# Side-chain swaps in a minibinder for an actinomycete glyoxylase

The target is a glyoxylase of beta-lactamase superfamily II from Actinomycetes, possibly one domain of the full protein.

Target sequence: MTSSALTYAVHIADGMPTTNSDVPPDQSERSWSPTSSVLISNGGEALLVDPLFTIAQSEGLLHWLSEREAPVTSVYVTHGHGDHWFGLGAVLQQYPGARAFALPEVVEDMAYQSSPEVLKAVWRAWFPEQIPEQLVLAEPLEGDVLTVGGAEVRPVRLGHTDSDNTTCLHVPDLGLIVAGDVIYNNVHLMLAASDADGRAEWLRALDTVEALAPTAIVAGHKDPAAGDEPRHIEETRRYILDFNSGVRRTGSTLELYEYMLERHPSRINPGALWGSCRAAKG

Starting binder: MKAKINYDKGVAFITFSDGGKLILALGLKDTKTAPLYENNRYVQIPVSELPESQQEEVRQVIERFKREGWERFKRSFLRRFRRLLRL

A model of the two together, with the target as the first chain:
Amino acid sequence: MTSSALTYAVHIADGMPTTNSDVPPDQSERSWSPTSSVLISNGGEALLVDPLFTIAQSEGLLHWLSEREAPVTSVYVTHGHGDHWFGLGAVLQQYPGARAFALPEVVEDMAYQSSPEVLKAVWRAWFPEQIPEQLVLAEPLEGDVLTVGGAEVRPVRLGHTDSDNTTCLHVPDLGLIVAGDVIYNNVHLMLAASDADGRAEWLRALDTVEALAPTAIVAGHKDPAAGDEPRHIEETRRYILDFNSGVRRTGSTLELYEYMLERHPSRINPGALWGSCRAAKG
Amino acid sequence: MKAKINYDKGVAFITFSDGGKLILALGLKDTKTAPLYENNRYVQIPVSELPESQQEEVRQVIERFKREGWERFKRSFLRRFRRLLRL
């Protein structure tokens, strides 16, 4: 009898400071949100989703994988923001037989995010000496399905959410969505790249996710203490709708920031909210 | 060779005539290294270390990009870069 037990497990890297000097008035520093990596295992194969990005996070992730004796045979990258994939090289070094995939438009965004200009101005500036020196790209996935020990894992194109060309993974046999950044679980959404049209597109992406009827949904940025319940779809929608109302009802960055904090006081990383409010108001 | 060029992002997927694969990021400055597909991963390699036939095909893609897409790329790059800095 071969094992056919399809399962998943979640590893979360804690939030961390950045050197970004645009600090909200009630905080002492800008921070980066907690970030998840998901392992989907079946029958001697495993798929790792979004291998995180700093050298220290890679060490933690590889330790976690080693303790589980994870048989990593593939990696998937949900979208091109570097915080979800700059650790890919470390994973592939530990698992040299593994192959890494992303949809073709995501691979293009990965190449953009790791360009010298973006690395210098953003990633290596905000995370000095913390970004791997050598970055490895995923190969573009031909087609639209992966398997893990014979179980289907389906990329789903979501369009614009917190950035362009975002995707999630649907694992029908688990009722699972590995959401990437379409869902934020008790973390302030990063809306800095999403104007009114982008926020409307994100709301439609949430409708797409909801239509898949998941029983579990793992957010790309999540509260380590929270479960992965489908209610986070509606909680993310509510946040965007509140932000839309706040944009209409307030006149300044600070007013919008306070409006949102009053309505979402327990979400992690108000620095993300500050960046969102700055983009909307100036 | 076959090259799929995204002019807005300044990225080309290249399949060389010999079957090799390269992802070329055509940033605002000359690119001297690029990810070459080798052993099931894309790994940065100096373009000068590629076979001459591959180097010639890379030059053809760069020249096509400069001729056909440079102004479009510059506008798109600055917009995306400003959005990213707001994180």

All structures here are modeled, and every statement about binding is a prediction drawn from those models, not a measurement.

## 1. Ile23Lys + Tyr42Leu + Arg86Tyr

This candidate is a far poorer predicted binder than the starting design, which remains the running best. Before the swaps, binder Ile23 and Tyr42 both rest on target Leu137, Tyr42 also meets target Glu139, and binder Arg86 lies against target Ala279. Afterward, the model finds no reliable placement. A charge beside the hydrophobic Leu137 may be costly, but the swaps cannot be judged separately.

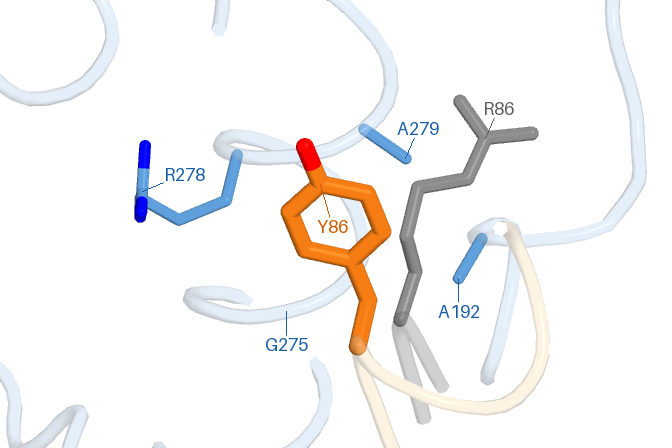
Arg86Tyr near target Gly275, Arg278 and Ala279, with the old side chain gray, the new one orange and target residues blue. In every panel, a dashed line is a polar contact in that particular model; only those that persist from model to model count as bonds in the text.

## 2. Lys9Phe + Tyr42Ile + Arg83Gln

Predicted binding is much worse than for the running best. Phenylalanine at binder loop position 9 gives up lysine's salt bridges to target Glu108 and Asp109. Binder Gln83 lacks arginine's hydrogen bond to the backbone of target Ala193. Binder Ile42 shifts away from target Glu139 toward Leu135 and Val136, while binder Ile23 and Pro35 leave target Leu137. Both the lost charge pairing and the rearranged sheet contacts could contribute.

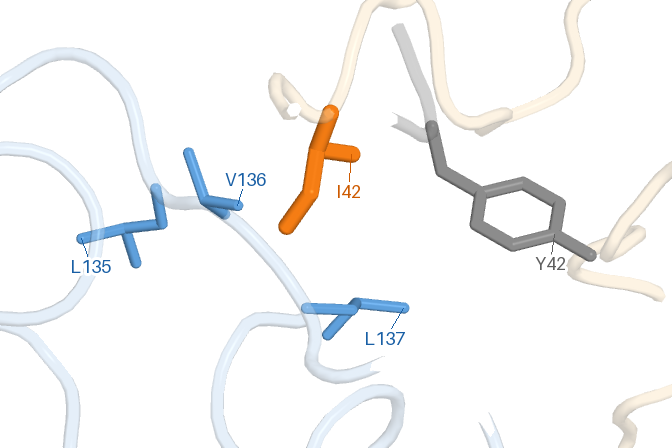
Tyr42Ile beside target Leu135, Val136 and Leu137, with the old binder overlaid on the new pose.

## 3. Leu28Lys

This swap is expected to hurt. Leu28, in a binder loop, hydrogen-bonds through its backbone to target Glu117. Lysine might seem a natural partner for glutamate, yet it only grazes that residue, forms no salt bridge and loses the backbone bond. The loop may need a hydrophobic side chain here to hold its shape.

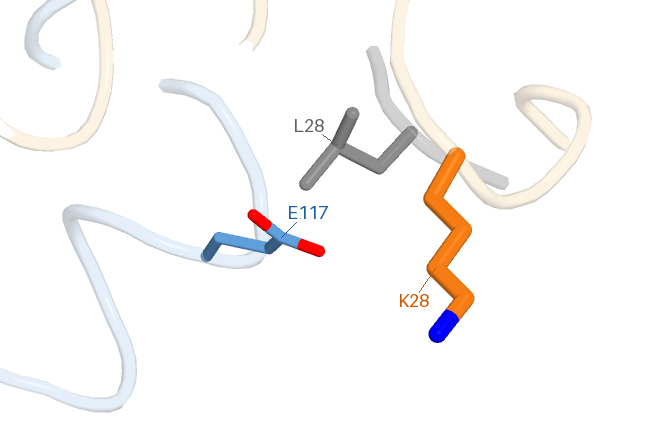
Leu28Lys beside target Glu117.

## 4. Val11Asn + Tyr37Trp + Leu85Ile

The candidate is predicted to bind far worse, and the starting design stays the running best. Binder Val11 had been nestled against Glu108 and Ala111 on a target helix, and binder Tyr37 hydrogen-bonded to target Glu139, whereas binder Leu85 made little contact. No dependable pose remains to inspect. Making position 11 polar and removing the tyrosine hydroxyl are both plausible causes.

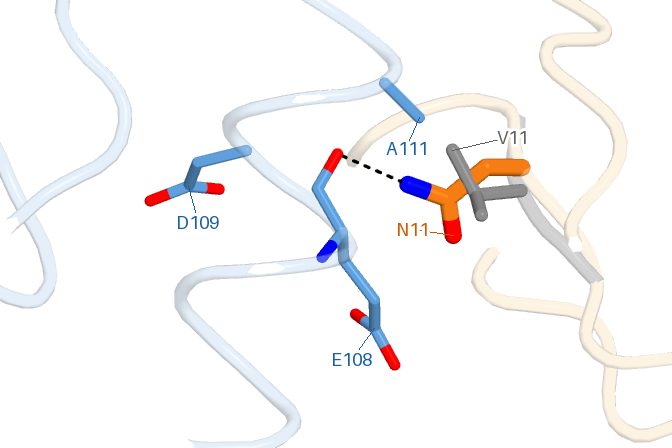
Val11Asn near target Glu108, Asp109 and Ala111.

## 5. Arg41Ile + Phe81Trp + Leu87Tyr

Together these swaps make a poorer predicted binder. Binder Ile41 still touches target Leu92 but cannot replace arginine's hydrogen bond to the backbone of target Pro96. Trp81, on the binder's second helix, keeps phenylalanine's contacts. At the binder's C-terminus, Tyr87 trades target Trp32 for His81 while staying against Trp126 and Met190. The lost hydrogen bond may matter, as may the added bulk.

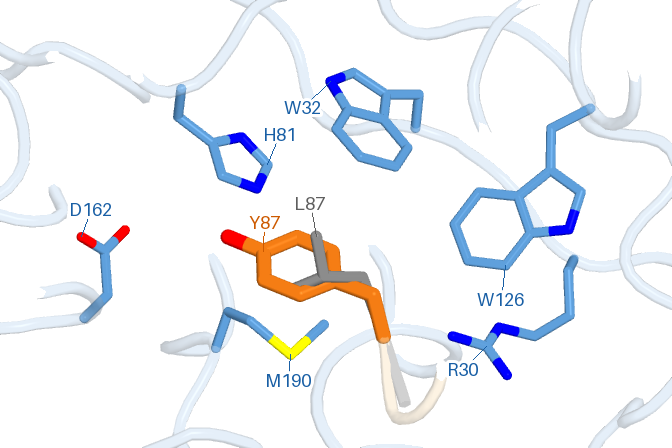
Leu87Tyr among target Arg30, Trp32, His81, Trp126 and Met190.

## 6. Leu26Phe + Lys29Glu + Pro35Phe

This candidate is a far better predicted binder and becomes the running best, carrying all three swaps forward. Binder position 26 has no lasting target contact before or after, and position 29 only brushes target Glu117. The clearest change is on the binder's fourth strand, where Pro35 reached only target Leu137 and Phe35 covers Leu135 as well. Nearby, binder Gln44 and Arg41 gain hydrogen bonds to the backbone of target Leu135 and Ala98, respectively.

An aromatic ring suits a pair of exposed leucines, and removing proline restores a backbone NH to the strand. That makes Pro35Phe a plausible contributor, although it is not tested alone.

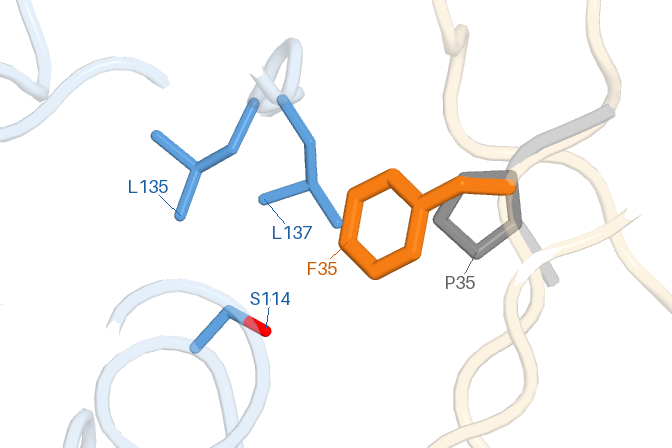
Pro35Phe beside target Ser114, Leu135 and Leu137.

## 7. Val43Asn

Predicted binding is about level with the running best, so valine stays. On the binder's fifth strand, Val43 skims target Leu135, and asparagine skims Leu135 and Val136. A few contacts appear elsewhere without a net benefit. This side chain seems too peripheral for its polarity to matter much.

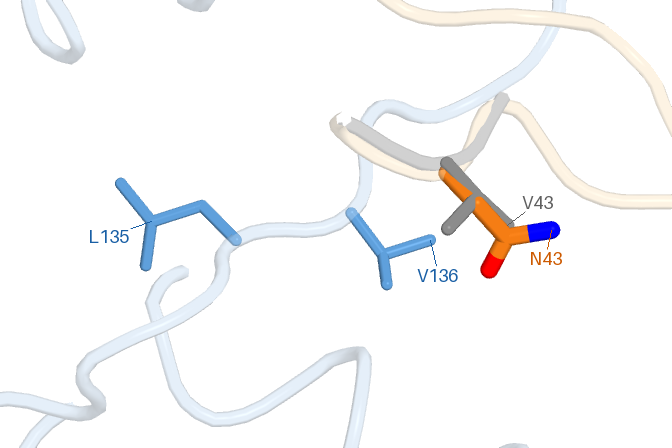
Val43Asn near target Leu135 and Val136.

## 8. Glu29Asp

The swap is expected to make little difference and is not kept. Binder Glu29 is only lightly in touch with target Glu117, while the shorter aspartate puts its negative charge close to that residue. Any repulsion appears tolerable, perhaps because water screens the charges at this loop.

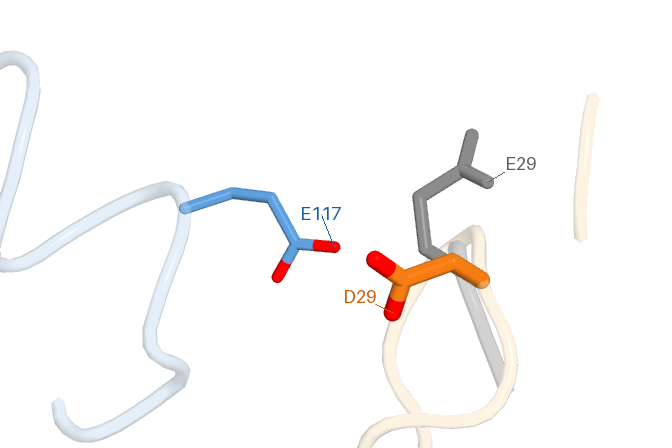
Glu29Asp beside target Glu117.

## 9. Thr31Asp

Thr31Asp is predicted to bind better, and it joins the running best. Threonine, on the binder's fourth strand, hardly reaches target Pro116 and Glu117. Aspartate settles against Pro116, despite bringing like charge near Glu117. Its neighbors close in too: binder Ala25 meets target Ser115, binder Leu28 leans on Glu117, and binder Thr33 hydrogen-bonds to the backbone of target Ser114. Binder Lys9 loses a hydrogen bond to the backbone of target Glu105.

Aspartate often stabilizes local backbone turns, so it may help by seating this whole segment against the start of the target helix.

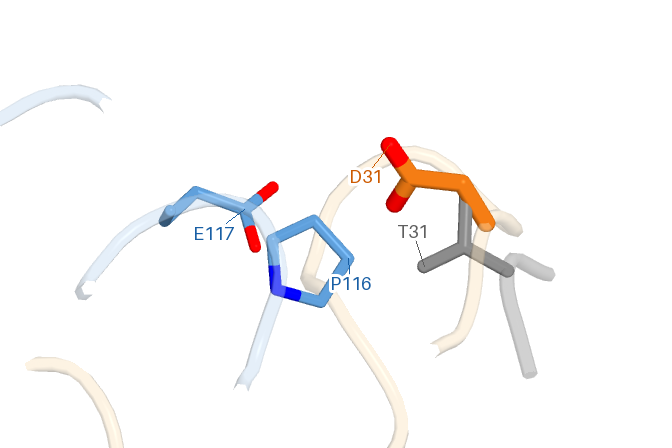
Thr31Asp beside target Pro116 and Glu117.

## 10. Phe13Ala

This candidate is a comparable predicted binder, and the running best keeps phenylalanine. The ring, on the binder's second strand, lies against target Val107 and Glu108, whereas alanine makes no persistent contact. That packing apparently adds little once the rest of the interface is in place.

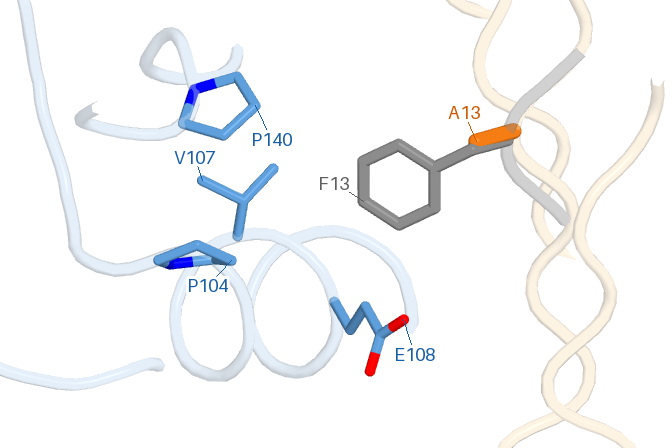
Phe13Ala near target Pro104, Val107, Glu108 and Pro140.

## 11. Leu28Ile

No real change in binding is predicted, so leucine is retained. Binder Ile28 preserves both the backbone hydrogen bond and the packing with target Glu117. Alongside the earlier lysine result, this suggests that the loop favors a hydrophobic side chain but tolerates different branching.

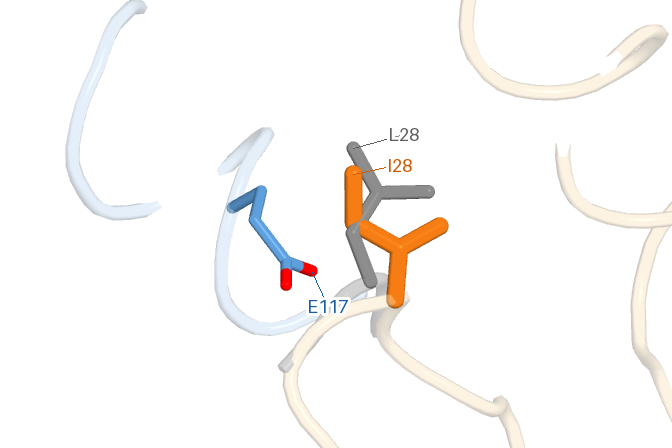
Leu28Ile beside target Glu117.

## 12. Val43Thr + Leu85Ile + Leu87Ile

These swaps are expected neither to help nor to hurt, and none is adopted. Binder Thr43 contacts target Gln134, as valine does in the running best, and binder position 85 stays at the fringe. Binder Ile87 keeps leucine's backbone hydrogen bond to target Arg30 and its place among Trp32, Trp126 and Met190. That hydrophobic pocket seems to accept either isomer.

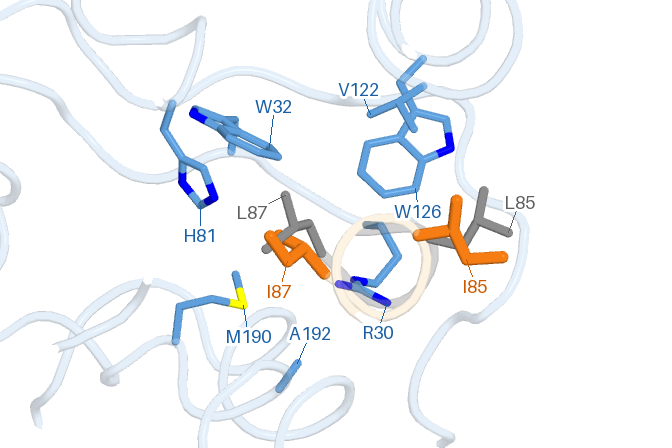
Leu87Ile and Leu85Ile near target Arg30, Trp32, Val122, Trp126 and Met190.

## 13. Phe26Val + Leu28Ile + Arg83His

The candidate is predicted to bind about as well as the running best, which stands. Either residue at binder position 26 only grazes target Ser115 and Pro116, and binder Ile28 again behaves like leucine. Binder His83 stays against target Ala193 without arginine's hydrogen bond, and binder Phe81 loses its backbone bond to target Tyr112. Neither bond looks essential in this setting, nor does the ring at position 26.

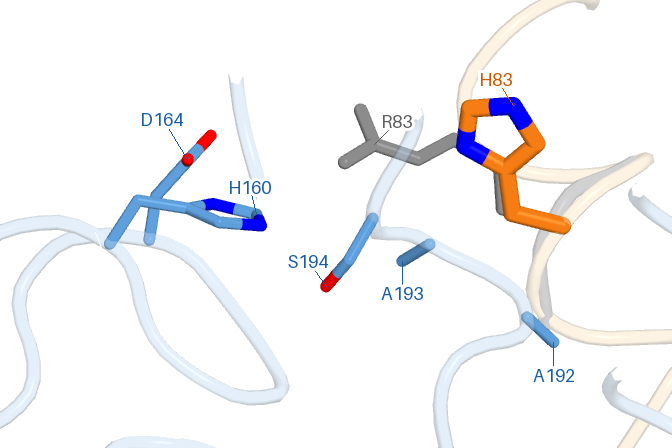
Arg83His near target His160, Asp164, Ala192 and Ala193.

## 14. Asp31Tyr

Tyrosine here makes a poorer predicted binder. It removes the like charge near target Glu117 but forms no stable contact of its own, leaving target Pro116 to binder Lys32. Binder Ala25 parts from target Ser115, and binder Leu28 and Glu29 lose contacts with Glu117. The large ring probably cannot sit where aspartate does, loosening the segment.

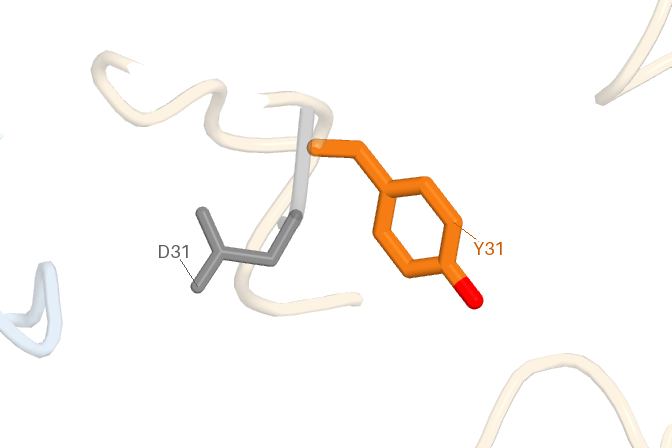
Asp31Tyr with the old binder overlaid on the new pose and no target residue near enough to draw.

## 15. Asp31Asn + Arg41Glu + Phe81Trp

This combination is expected to hurt. Binder Asn31 stays on target Pro116 and hydrogen-bonds to Glu117, yet binder Ala25 and Thr33 lose their links to target Ser115 and Ser114. Binder Glu41 cannot donate arginine's hydrogen bonds to the backbone carbonyls of target Leu92, Pro96 and Ala98. Binder Trp81 no longer touches target Glu117. As in candidate 5, positions 41 and 81 change together, so their effects remain entangled.

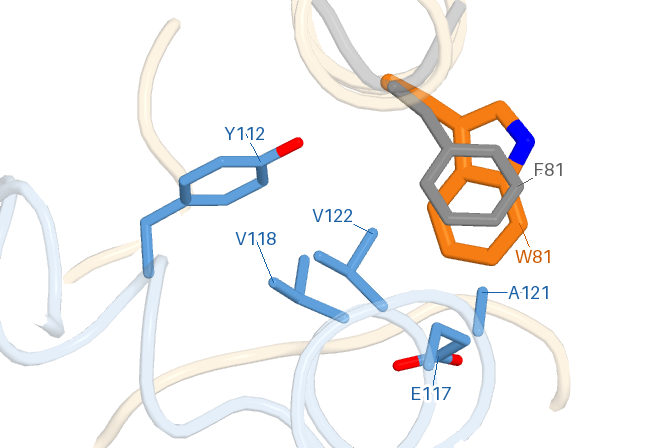
Phe81Trp among target Tyr112, Glu117, Val118, Ala121 and Val122.

## 16. Asp31Val

With valine, the design is predicted to bind worse than the running best. Binder Val31 still touches target Pro116 and carries no charge, but binder Ala25 and Thr33 again pull away from target Ser115 and Ser114. Contact with Pro116 therefore seems insufficient, supporting the idea that aspartate positions its neighbors.

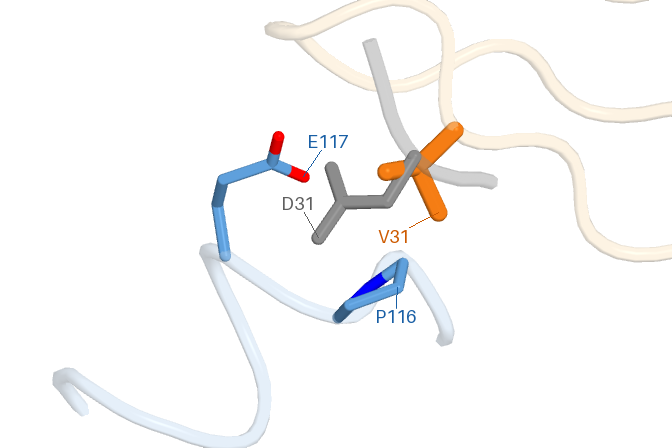
Asp31Val beside target Pro116 and Glu117.

## What the predictions favor for this target

The best design is candidate 9, which combines Leu26Phe + Lys29Glu + Thr31Asp + Pro35Phe. It is a far better predicted binder than the starting design, with a confidently modeled interface.

Final binder: MKAKINYDKGVAFITFSDGGKLILAFGLEDDKTAFLYENNRYVQIPVSELPESQQEEVRQVIERFKREGWERFKRSFLRRFRRLLRL

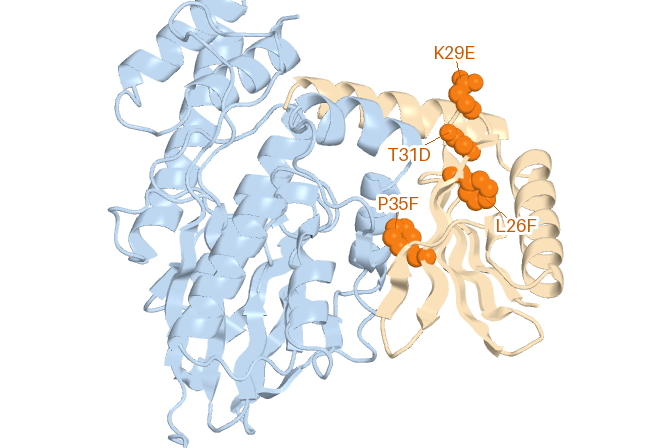
The final complex, with the target pale blue, the binder pale orange and side chains that differ from the start as orange spheres.

The predictions favor hydrophobic cover over target Leu135 and Leu137, supplied by binder Ile23, Phe35 and Tyr42, with backbone pairing from binder positions 42 and 44. Against target Ser114 to Glu117, they favor aspartate at binder position 31 and leucine or isoleucine at 28. These preferences have the most direct support: threonine, valine and tyrosine at 31, and lysine at 28, all fare worse in single swaps.

The best model also uses binder Lys9 against target Glu108 and Asp109, a small hydrophobic Val11 on target Ala111, Tyr37 bonding to target Glu139, and Arg41 donating to target backbone carbonyls. These are worth keeping, though they were changed only in combinations. Binder Phe77, Phe81 and Leu84 cover the target helix around Tyr112 and Val118, and leucine or isoleucine at binder position 87 fits among target Trp32, Trp126 and Met190. Binder positions 13, 26, 43, 83 and 85 appear more forgiving.

The predictions argue against stripping polar anchors or choosing residues by charge alone. Near target Glu117, a seemingly complementary lysine is expected to hurt, while a well-placed aspartate is expected to help.